The target was the chemotaxis protein CheW from a Gemmatimonadaceae bacterium, possibly a single domain of it: MGSTRTLLFRVGERVYGCDIAAVREIVPFRPATRLPGAPPYVLGLINLRGILTTVLDLGGWLEPERSPAEGGSIVLVDHGARHVGLAVDEMLDVQGIVPEPLGDVASGRGGVLKGVGRMDETVVILLDVSTLVEQVLA

The starting design was a 77-residue minibinder: MSKEEREVFEEIKNSPLFKEALKKLGDKIKSVKLNPELHLLVPNYKGPAITIKAEDDDDVIVFYLTKDGEVEAVKVQ

Structure prediction before any mutation:
């Protein structure tokens, strides 16, 4: 039951985390080129040194009535051959987080919310990035 | 490459929009790539895309088939 090195970030009023091993790079937020007809939580494509990356509005996916992301950071992850960026409101830290299962109530997001942990007195919601990408881009 | 993907690539390649882009860019073209992964990144699009990178510009122009059967392009910066 050891800690996992976890990238911590804020979306809305909540703190989330993911395994830093899943993270390729973190870049400042930048506007994405939208393709017509994409779901609202798909902001569009960005061009990172000639590599097209899909930017997902994590806040918009978690809370569909939220305004689209306009700032913060993009957490770059790769999922197979897919280049994906998660727009988040604020980067916080990298810490060792001891995960605890969410129980029945929290497993309703199809495995995307894989547990919780704590940063001092703050609850951290732990995300499975691979599962999230699969669900959002399915 | 699937038969559906090949058909989309041919439709894009034969479109006036794509042909005009090749003509206007000419010697500036750095690469033209068949990008089968784009349909996996943006649901609602009909299959893959063709991308053009120009030599003097880091921008990528993406040609894709809309669900209405039209070929469109966007420039990604």
């Amino acid at each position: 039951m050891g800690s996992t090195r976890t990238l911590l970030f804020r979306v809305g009023e909540r703190v989330y985390g993911c395994d830093i091993a899943a993270v390729r790079e973190i870049v400042p937020f930048r506007p994405a080129t939208r393709l017509p007809g994409a779901p609202p939580y798909v902001l569009g494509l960005i061009n990172l040194r000639g590599i097209l990356t899909t930017v997902l509005d994590l806040g918009g996916w978690l809370e569909p009535e939220r305004s689209p992301a306009e700032g913060g950071s993009i957490v770059l992850v790769d999922h197979g051959a897919r280049h994906v960026g998660l727009a988040v409101d604020e980067m916080l830290d990298v810490q060792g987080i001891v995960p605890e299962p969410l129980g029945d109530v929290a497993s309703g997001r199809g495995g995307v919310l894989k547990g919780v942990g704590r940063m001092d007195e703050t609850v951290v919601i732990l995300l499975d990035v691979s599962t999230l990408v699969e669900q959002v881009l399915a | 490459m699937s038969k559906e993907e090949r058909e989309v690539f041919e439709e894009i390649k034969n479109s006036p929009l794509f042909k005009e882009a090749l003509k206007k860019l000419g010697d500036k073209i750095k690469s033209v790539k068949l990008n089968p992964e784009l349909h996996l990144l943006v649901p609602n699009y009909k299959g893959p895309a063709i991308t053009i990178k120009a030599e003097d510009d880091d921008d990528v122009i993406v040609f894709y088939l809309t669900k209405d059967g039209e070929v469109e392009a966007v420039k990604v910066q």

The site combined target strand residues, including Leu45, Asn47, Leu52 and Thr54, with loop residues such as Thr33, Leu35 and Pro36. Binder strands covered much of this largely nonpolar surface, while the binder loop from Glu37 to Tyr45 reached target Gly37, Pro39, Ala81 and Arg82. All structures and rankings here were computed, and none was tested experimentally. Each design mutated the template, meaning the best binder so far, and was compared with it.

Asn35Val, Val74Trp and Gln77Ser together ranked far worse, with no reliable placement on the target. Binder Asn35 had made no steady contact, and Gln77 had bonded to target Arg30 through its backbone. Val74, on the fourth strand, had rested against target Thr33 and Leu35, where tryptophan may have been too bulky.

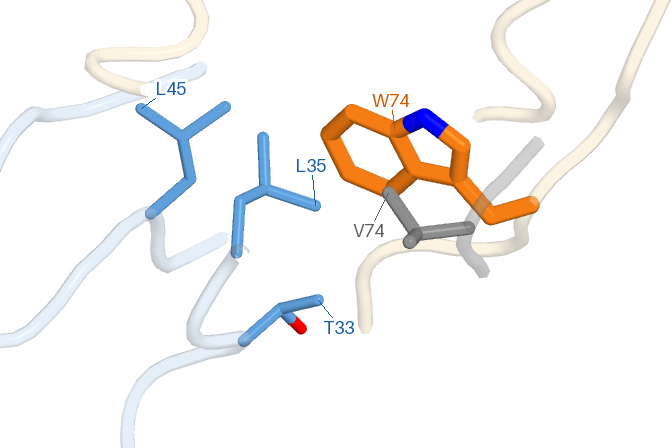
Val74Trp near target Thr33, Leu35 and Leu45, with the old side chain in gray, the new one in orange and target residues in blue. Here and below, any dashes link polar atoms that lie close in one sampled model; the description keeps to bonds found in a majority of the models.

Leu38Lys with Lys53Val ranked worse and left the binding mode uncertain. Binder Leu38 had only grazed target Leu45, while Lys53, on the second strand, had hydrogen-bonded to the backbone of target Gly50. Valine's side chain cannot make that bond, and the new lysine put a charge near a nonpolar surface; either could have hurt.

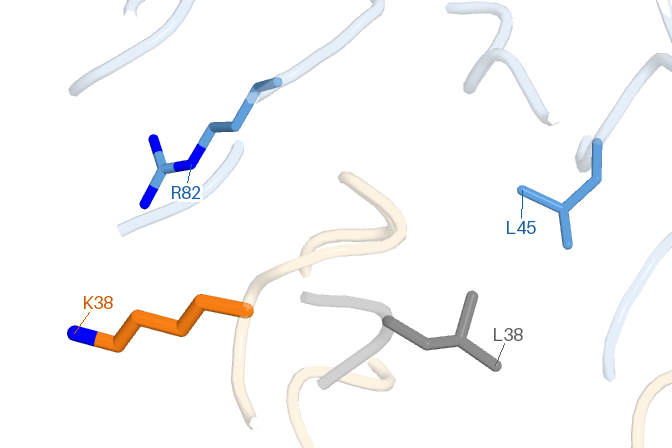
Leu38Lys, laid onto the template's pose, with target Leu45 and Arg82.

The design carrying Glu37Asn and Lys75Glu ranked far worse, and its position could not be predicted with confidence. Binder Glu37 had lain against target Ala81, and Lys75 had hardly reached target Thr33. Such light contacts did not explain so large a drop.

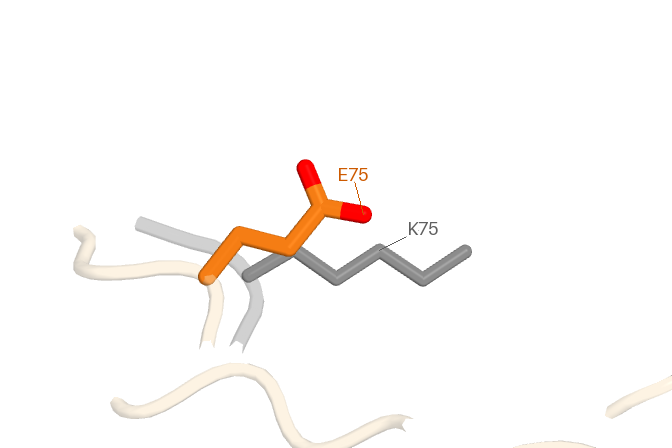
Lys75Glu, with no target residue near enough to be drawn.

Leu40Ile and Pro43Ile, both in the long loop, ranked worse, without a dependable complex. Binder Leu40 had leaned on target Arg82, and Pro43 on target Pro39. Both sites stayed nonpolar, so isoleucine's branching or the loss of proline's rigidity may have mattered.

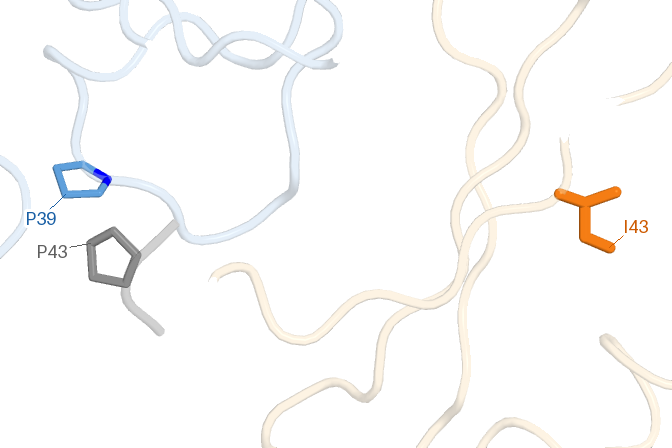
Pro43Ile, laid onto the template's pose, beside target Pro39.

Leu41Ile, Thr51Ile and Tyr64Ile ranked about level with the template, which was kept. The binder shifted, and its residue 41 moved from target Thr54 to target Val42 and Leu137. Binder Ile51 settled against target Leu52, which threonine had only brushed, and Glu37 gained a salt bridge to target Arg82. However, binder residues 64 and 74 lost target Leu35, and Pro43 lost target Pro39. The gains and losses apparently cancelled.

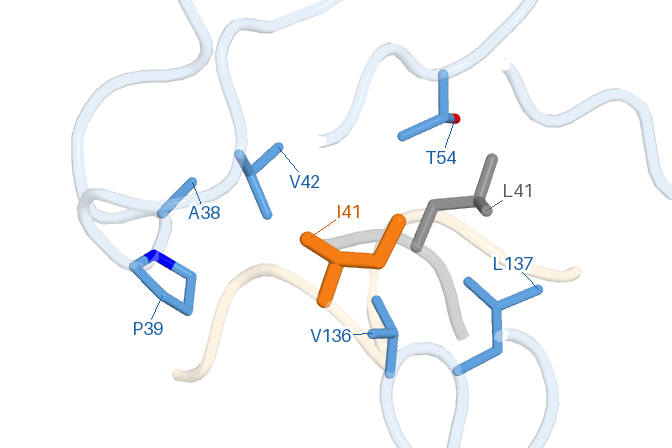
Leu41Ile, with the old binder laid onto the new pose, among target residues including Val42, Thr54 and Leu137.

Pairing Asn35Asp with Val76Met gave a design that ranked far worse and had no well-defined pose. Binder Asn35 lay outside the steady interface, but Val76 was surrounded by target Thr33, Leu45, Ile46, Asn47 and Leu52, with its backbone bonded to that asparagine. The longer methionine plausibly overfilled this pocket.

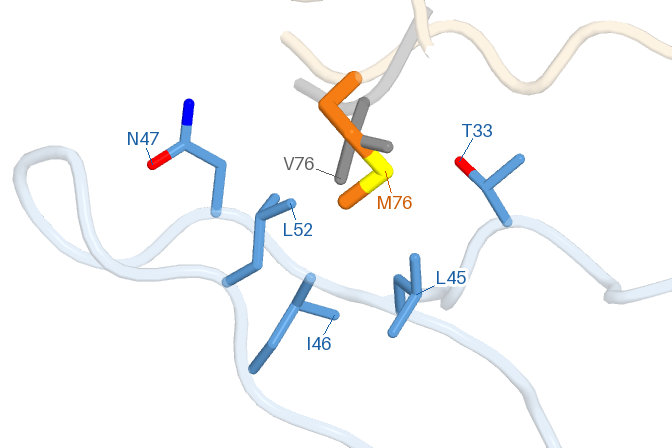
Val76Met among target Thr33, Leu45, Ile46, Asn47 and Leu52.

Leu38Phe, Pro43Trp and Asp59Thr ranked worse, with the docking unresolved. Binder Leu38 and Asp59 had been at the fringes of target Leu45 and Asn47, respectively, whereas Pro43 had sat on target Pro39. Large aromatic rings may have been hard for the loop to accommodate.

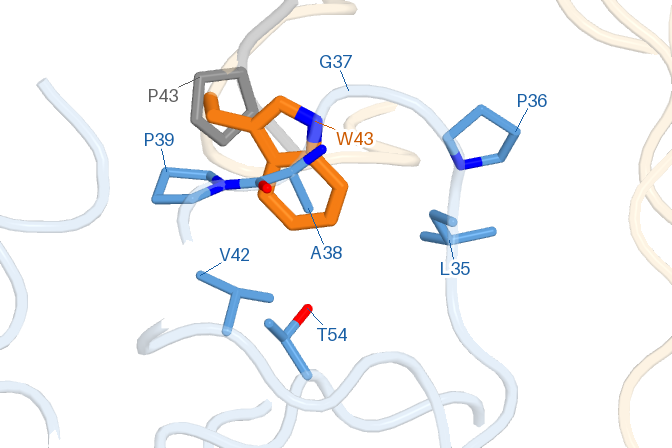
Pro43Trp beside the target stretch from Leu35 to Pro39.

With Asn44Tyr and Asp58Gln, the design ranked far worse and no trustworthy arrangement emerged. Binder Asn44 had touched target Gly37 and hydrogen-bonded to its backbone, a close fit that tyrosine would be unlikely to reproduce. Binder Asp58 had bonded to target Asn47 through its own backbone, which glutamine could in principle also do.

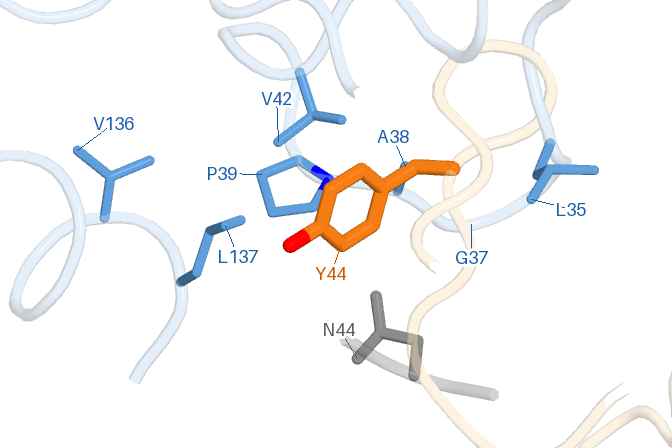
Asn44Tyr, laid onto the template's pose, near target Gly37, Ala38 and Pro39.

Glu37Pro, Asn44Asp and Val76Leu ranked far worse, again without a credible pose. Proline constrained the binder loop where it had met target Ala81, and aspartate removed the side-chain hydrogen-bond donor next to target Gly37. Leucine enlarged the residue enclosed by target Thr33, Leu45 and Leu52. Any of these could have been responsible.

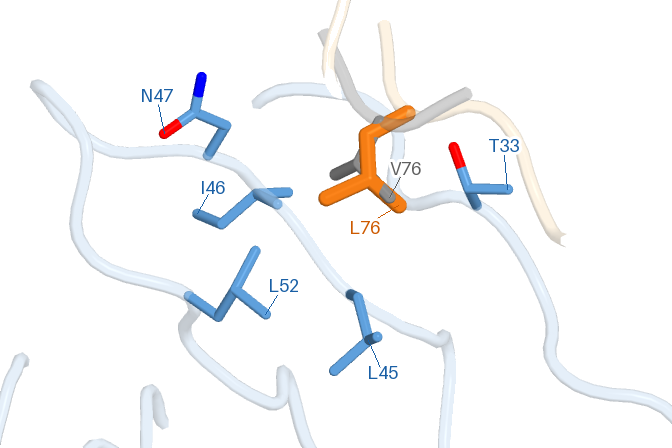
Val76Leu with target Thr33, Leu45, Ile46, Asn47 and Leu52.

Tyr45Asn with Tyr64Leu ranked about the same, and the template stayed. Binder residue 45 gave up its contact with target Leu35 and its hydrogen bond to the backbone of target Pro36. Binder residues 64 and 74 also left target Leu35, but Leu64 and Glu72 now met target Pro36, perhaps compensating. Neither tyrosine was indispensable in this setting.

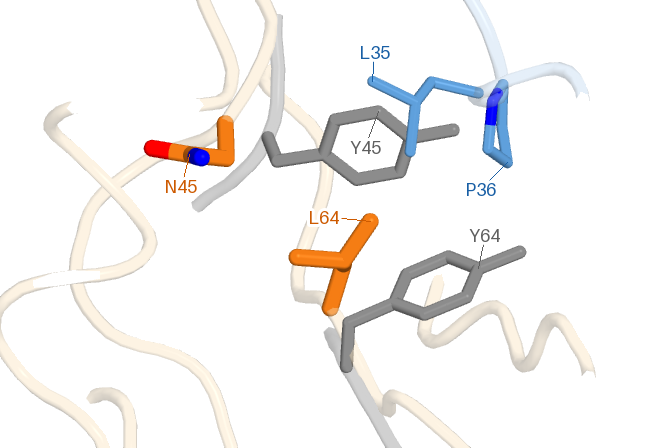
Tyr64Leu and Tyr45Asn near target Leu35 and Pro36.

The combination of Tyr45Ile, Lys53Ser and Val76Tyr ranked far worse and could not be placed reliably. It changed the binder side chains that had bonded to the backbones of target Pro36 and Gly50, and put a large ring where valine had fitted against target Leu45 and Leu52. Crowding there was a likely contributor, as with methionine and leucine.

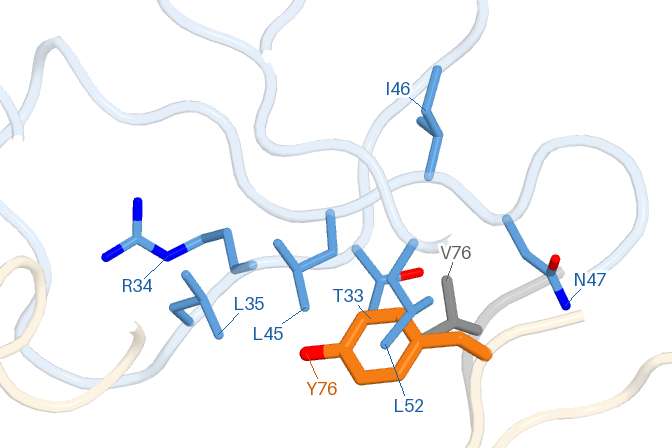
Val76Tyr among target residues including Thr33, Leu45, Asn47 and Leu52.

His39Pro, Leu41Ala and Gln77Pro ranked better and became the template. Binder His39 had made no steady contact, whereas Pro39 touched target Thr54 and Leu137 and formed a backbone hydrogen bond with that threonine. Binder residue 41 traded target Thr54 for Leu137, and Pro77 kept the backbone bond to target Arg30. Binder Leu38 and Leu40 gained target Leu52 and Leu35, respectively, though binder Val42 lost the latter. A stiffer loop with less bulk at position 41 may have seated more closely, but no mutation was tested alone.

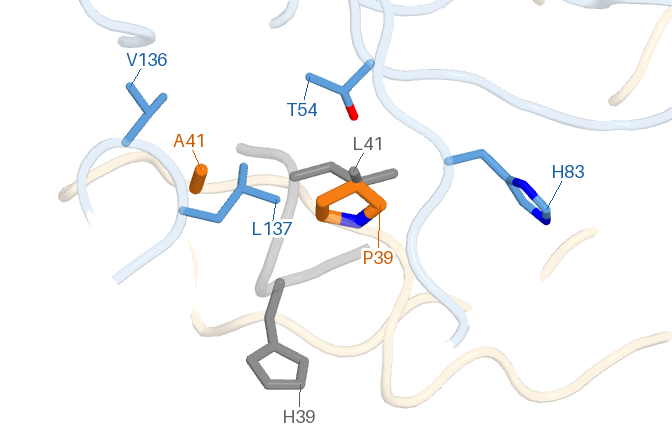
Leu41Ala and His39Pro, with the old binder laid onto the new pose, near target Thr54, His83, Val136 and Leu137.

Tyr45Phe, Asp58Gly and Pro77Lys ranked far worse than this template. Binder Phe45, lacking the hydroxyl, lost both the bond to target Pro36 and the packing on target Leu35 and Pro36, and binder Pro39 stopped packing against target Thr54. The backbone bonds from positions 58 and 77 survived. Since Tyr45 had been replaced before without a net cost, added flexibility at those two positions may have contributed.

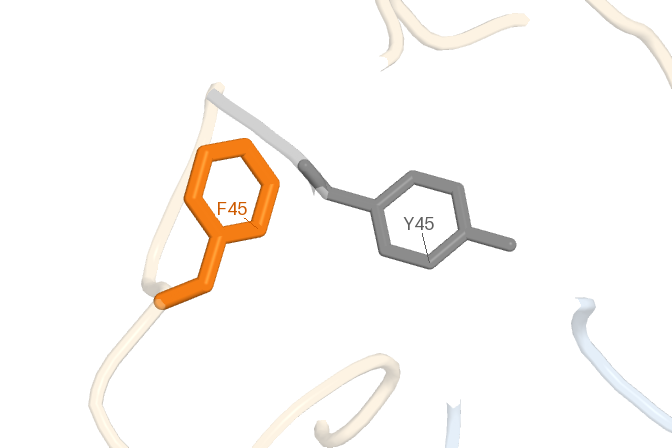
Tyr45Phe, with the old binder laid onto the new pose and no target residue within drawing range.

Asp59Asn plus Val60Gln ranked worse. Binder residue 59 still only skimmed target Asn47. On the third strand, Gln60 kept valine's contact with target Leu52 and added a hydrogen bond to the backbone of target Gly50. That bond may not have repaid the cost of placing a polar amide against leucine.

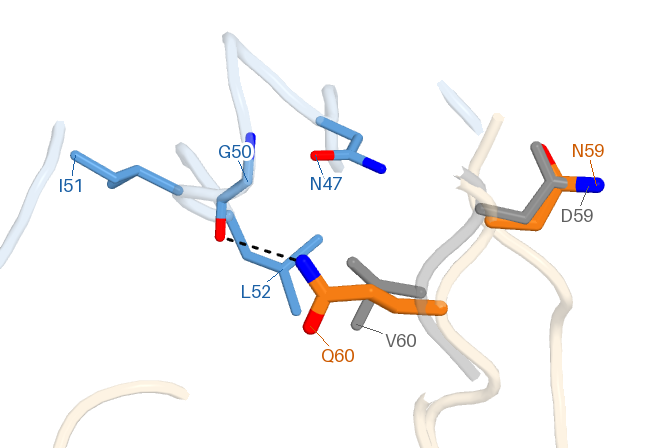
Val60Gln and Asp59Asn with target Asn47, Gly50, Ile51 and Leu52.

Val42Met, Val60Arg and Val74Ile ranked far worse, leaving the binder's location in doubt. The binder's Val42 had contacted target Ala38 and Pro39, its Val60 target Leu52, and its Val74 target Thr33. All the replacements were larger, and arginine brought a charge to a nonpolar contact, so both crowding and polarity were possible causes.

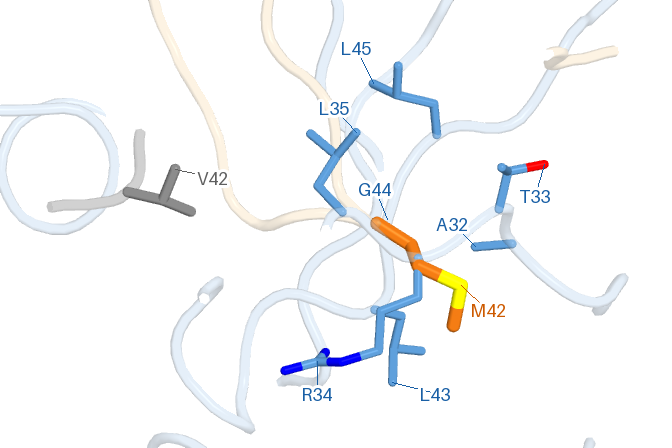
Val42Met, laid onto the template's pose, near target residues including Thr33, Arg34, Leu35 and Leu45.

Gly47Arg with Val62Leu ranked far better and was carried forward as the template. Binder Gly47 had made no steady contact, but arginine reached from the loop to hydrogen-bond with the backbone of target Ala138, despite lying near the like-charged target Arg82. On the third strand, Leu62 packed against target Leu52, where valine had only just reached target Leu45 and Leu52. Binder Glu37 gained a salt bridge to target Arg82, and Leu40 moved from target Leu35 to Thr54, which binder Pro39 released. Fuller packing and new polar anchors probably helped, though the mutations' shares could not be separated.

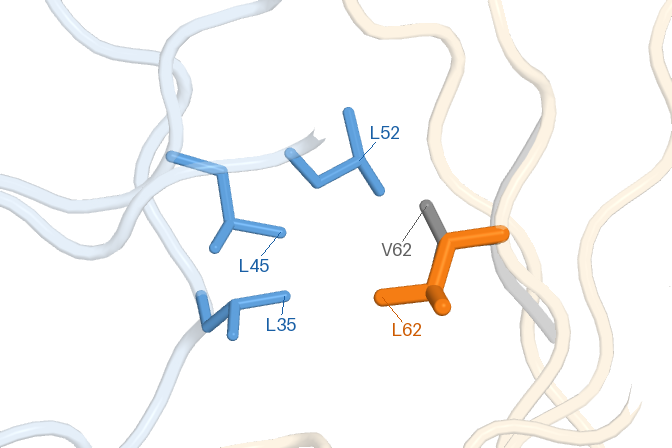
Val62Leu with target Leu35, Leu45 and Leu52.

Val42Gly and Asp58Lys ranked far worse, and the binder shifted. Binder Val42 had covered target Leu35 and Ala38, while glycine made only glancing contacts nearby. Lys58 kept the backbone bond to target Asn47. Binder Glu37 and Leu40 no longer packed on target Arg82, and Leu40 also left target Thr54, although binder Pro39 and Lys53 picked up target Leu137 and Gly50. Removing the valine may have loosened the loop.

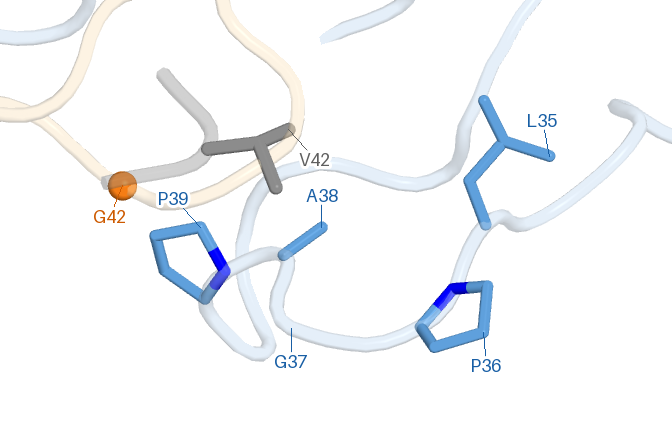
Val42Gly beside the target loop from Leu35 to Pro39.

Glu37Ala together with Val74Ala ranked far worse. Binder Ala37 lost the packing and salt bridge with target Arg82, and Ala74 scarcely reached target Thr33, where valine had covered Thr33 and Leu35. As the pose shifted, binder Leu38, Leu40 and Ala41 lost target Leu52, Thr54 and Leu137, respectively. New contacts from binder Leu62 and Tyr64 to target Leu35 and Pro36 evidently did not compensate.

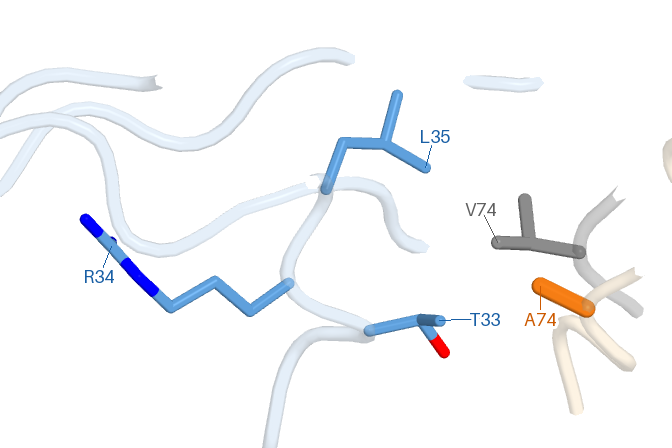
Val74Ala with target Thr33, Arg34 and Leu35.

The best design carried His39Pro, Leu41Ala, Gly47Arg, Val62Leu and Gln77Pro, and ranked far better than the start, with a confidently predicted interface: MSKEEREVFEEIKNSPLFKEALKKLGDKIKSVKLNPELPLAVPNYKRPAITIKAEDDDDVILFYLTKDGEVEAVKVP

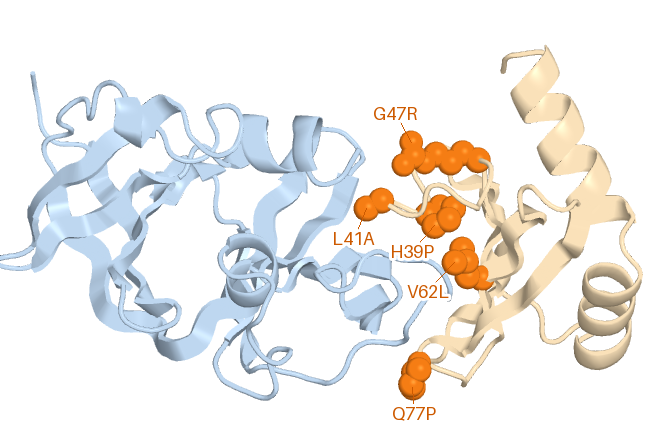
The final complex, with the target in pale blue, the binder in pale orange and side chains that differ from the start as orange spheres.

Overall, the predictions favored closely fitted nonpolar side chains over target Thr33, Leu35, Leu45 and Leu52: valine at binder positions 42, 60, 74 and 76, and leucine at 62. In the binder loop they favored Leu38 against target Leu52, Leu40 against target Thr54 and Arg82, and Pro39 combined with a small Ala41 next to target Leu137. The preferred polar anchors were binder Glu37 paired with target Arg82, Arg47 and the Ala41 backbone bonded to target Ala138, and backbone bonds from 58 and 76 to target Asn47 and from 77 to target Arg30. The binder's Tyr45 and Tyr64 could be replaced without net loss in some combinations.

The predictions disfavored designs that enlarged binder residue 76, changed the size of 42 or 74 in either direction, put a long polar side chain at 60, or replaced Glu37, Pro43, Asn44 or Asp58. Because mutations always came in groups, these preferences were inferred from patterns across designs.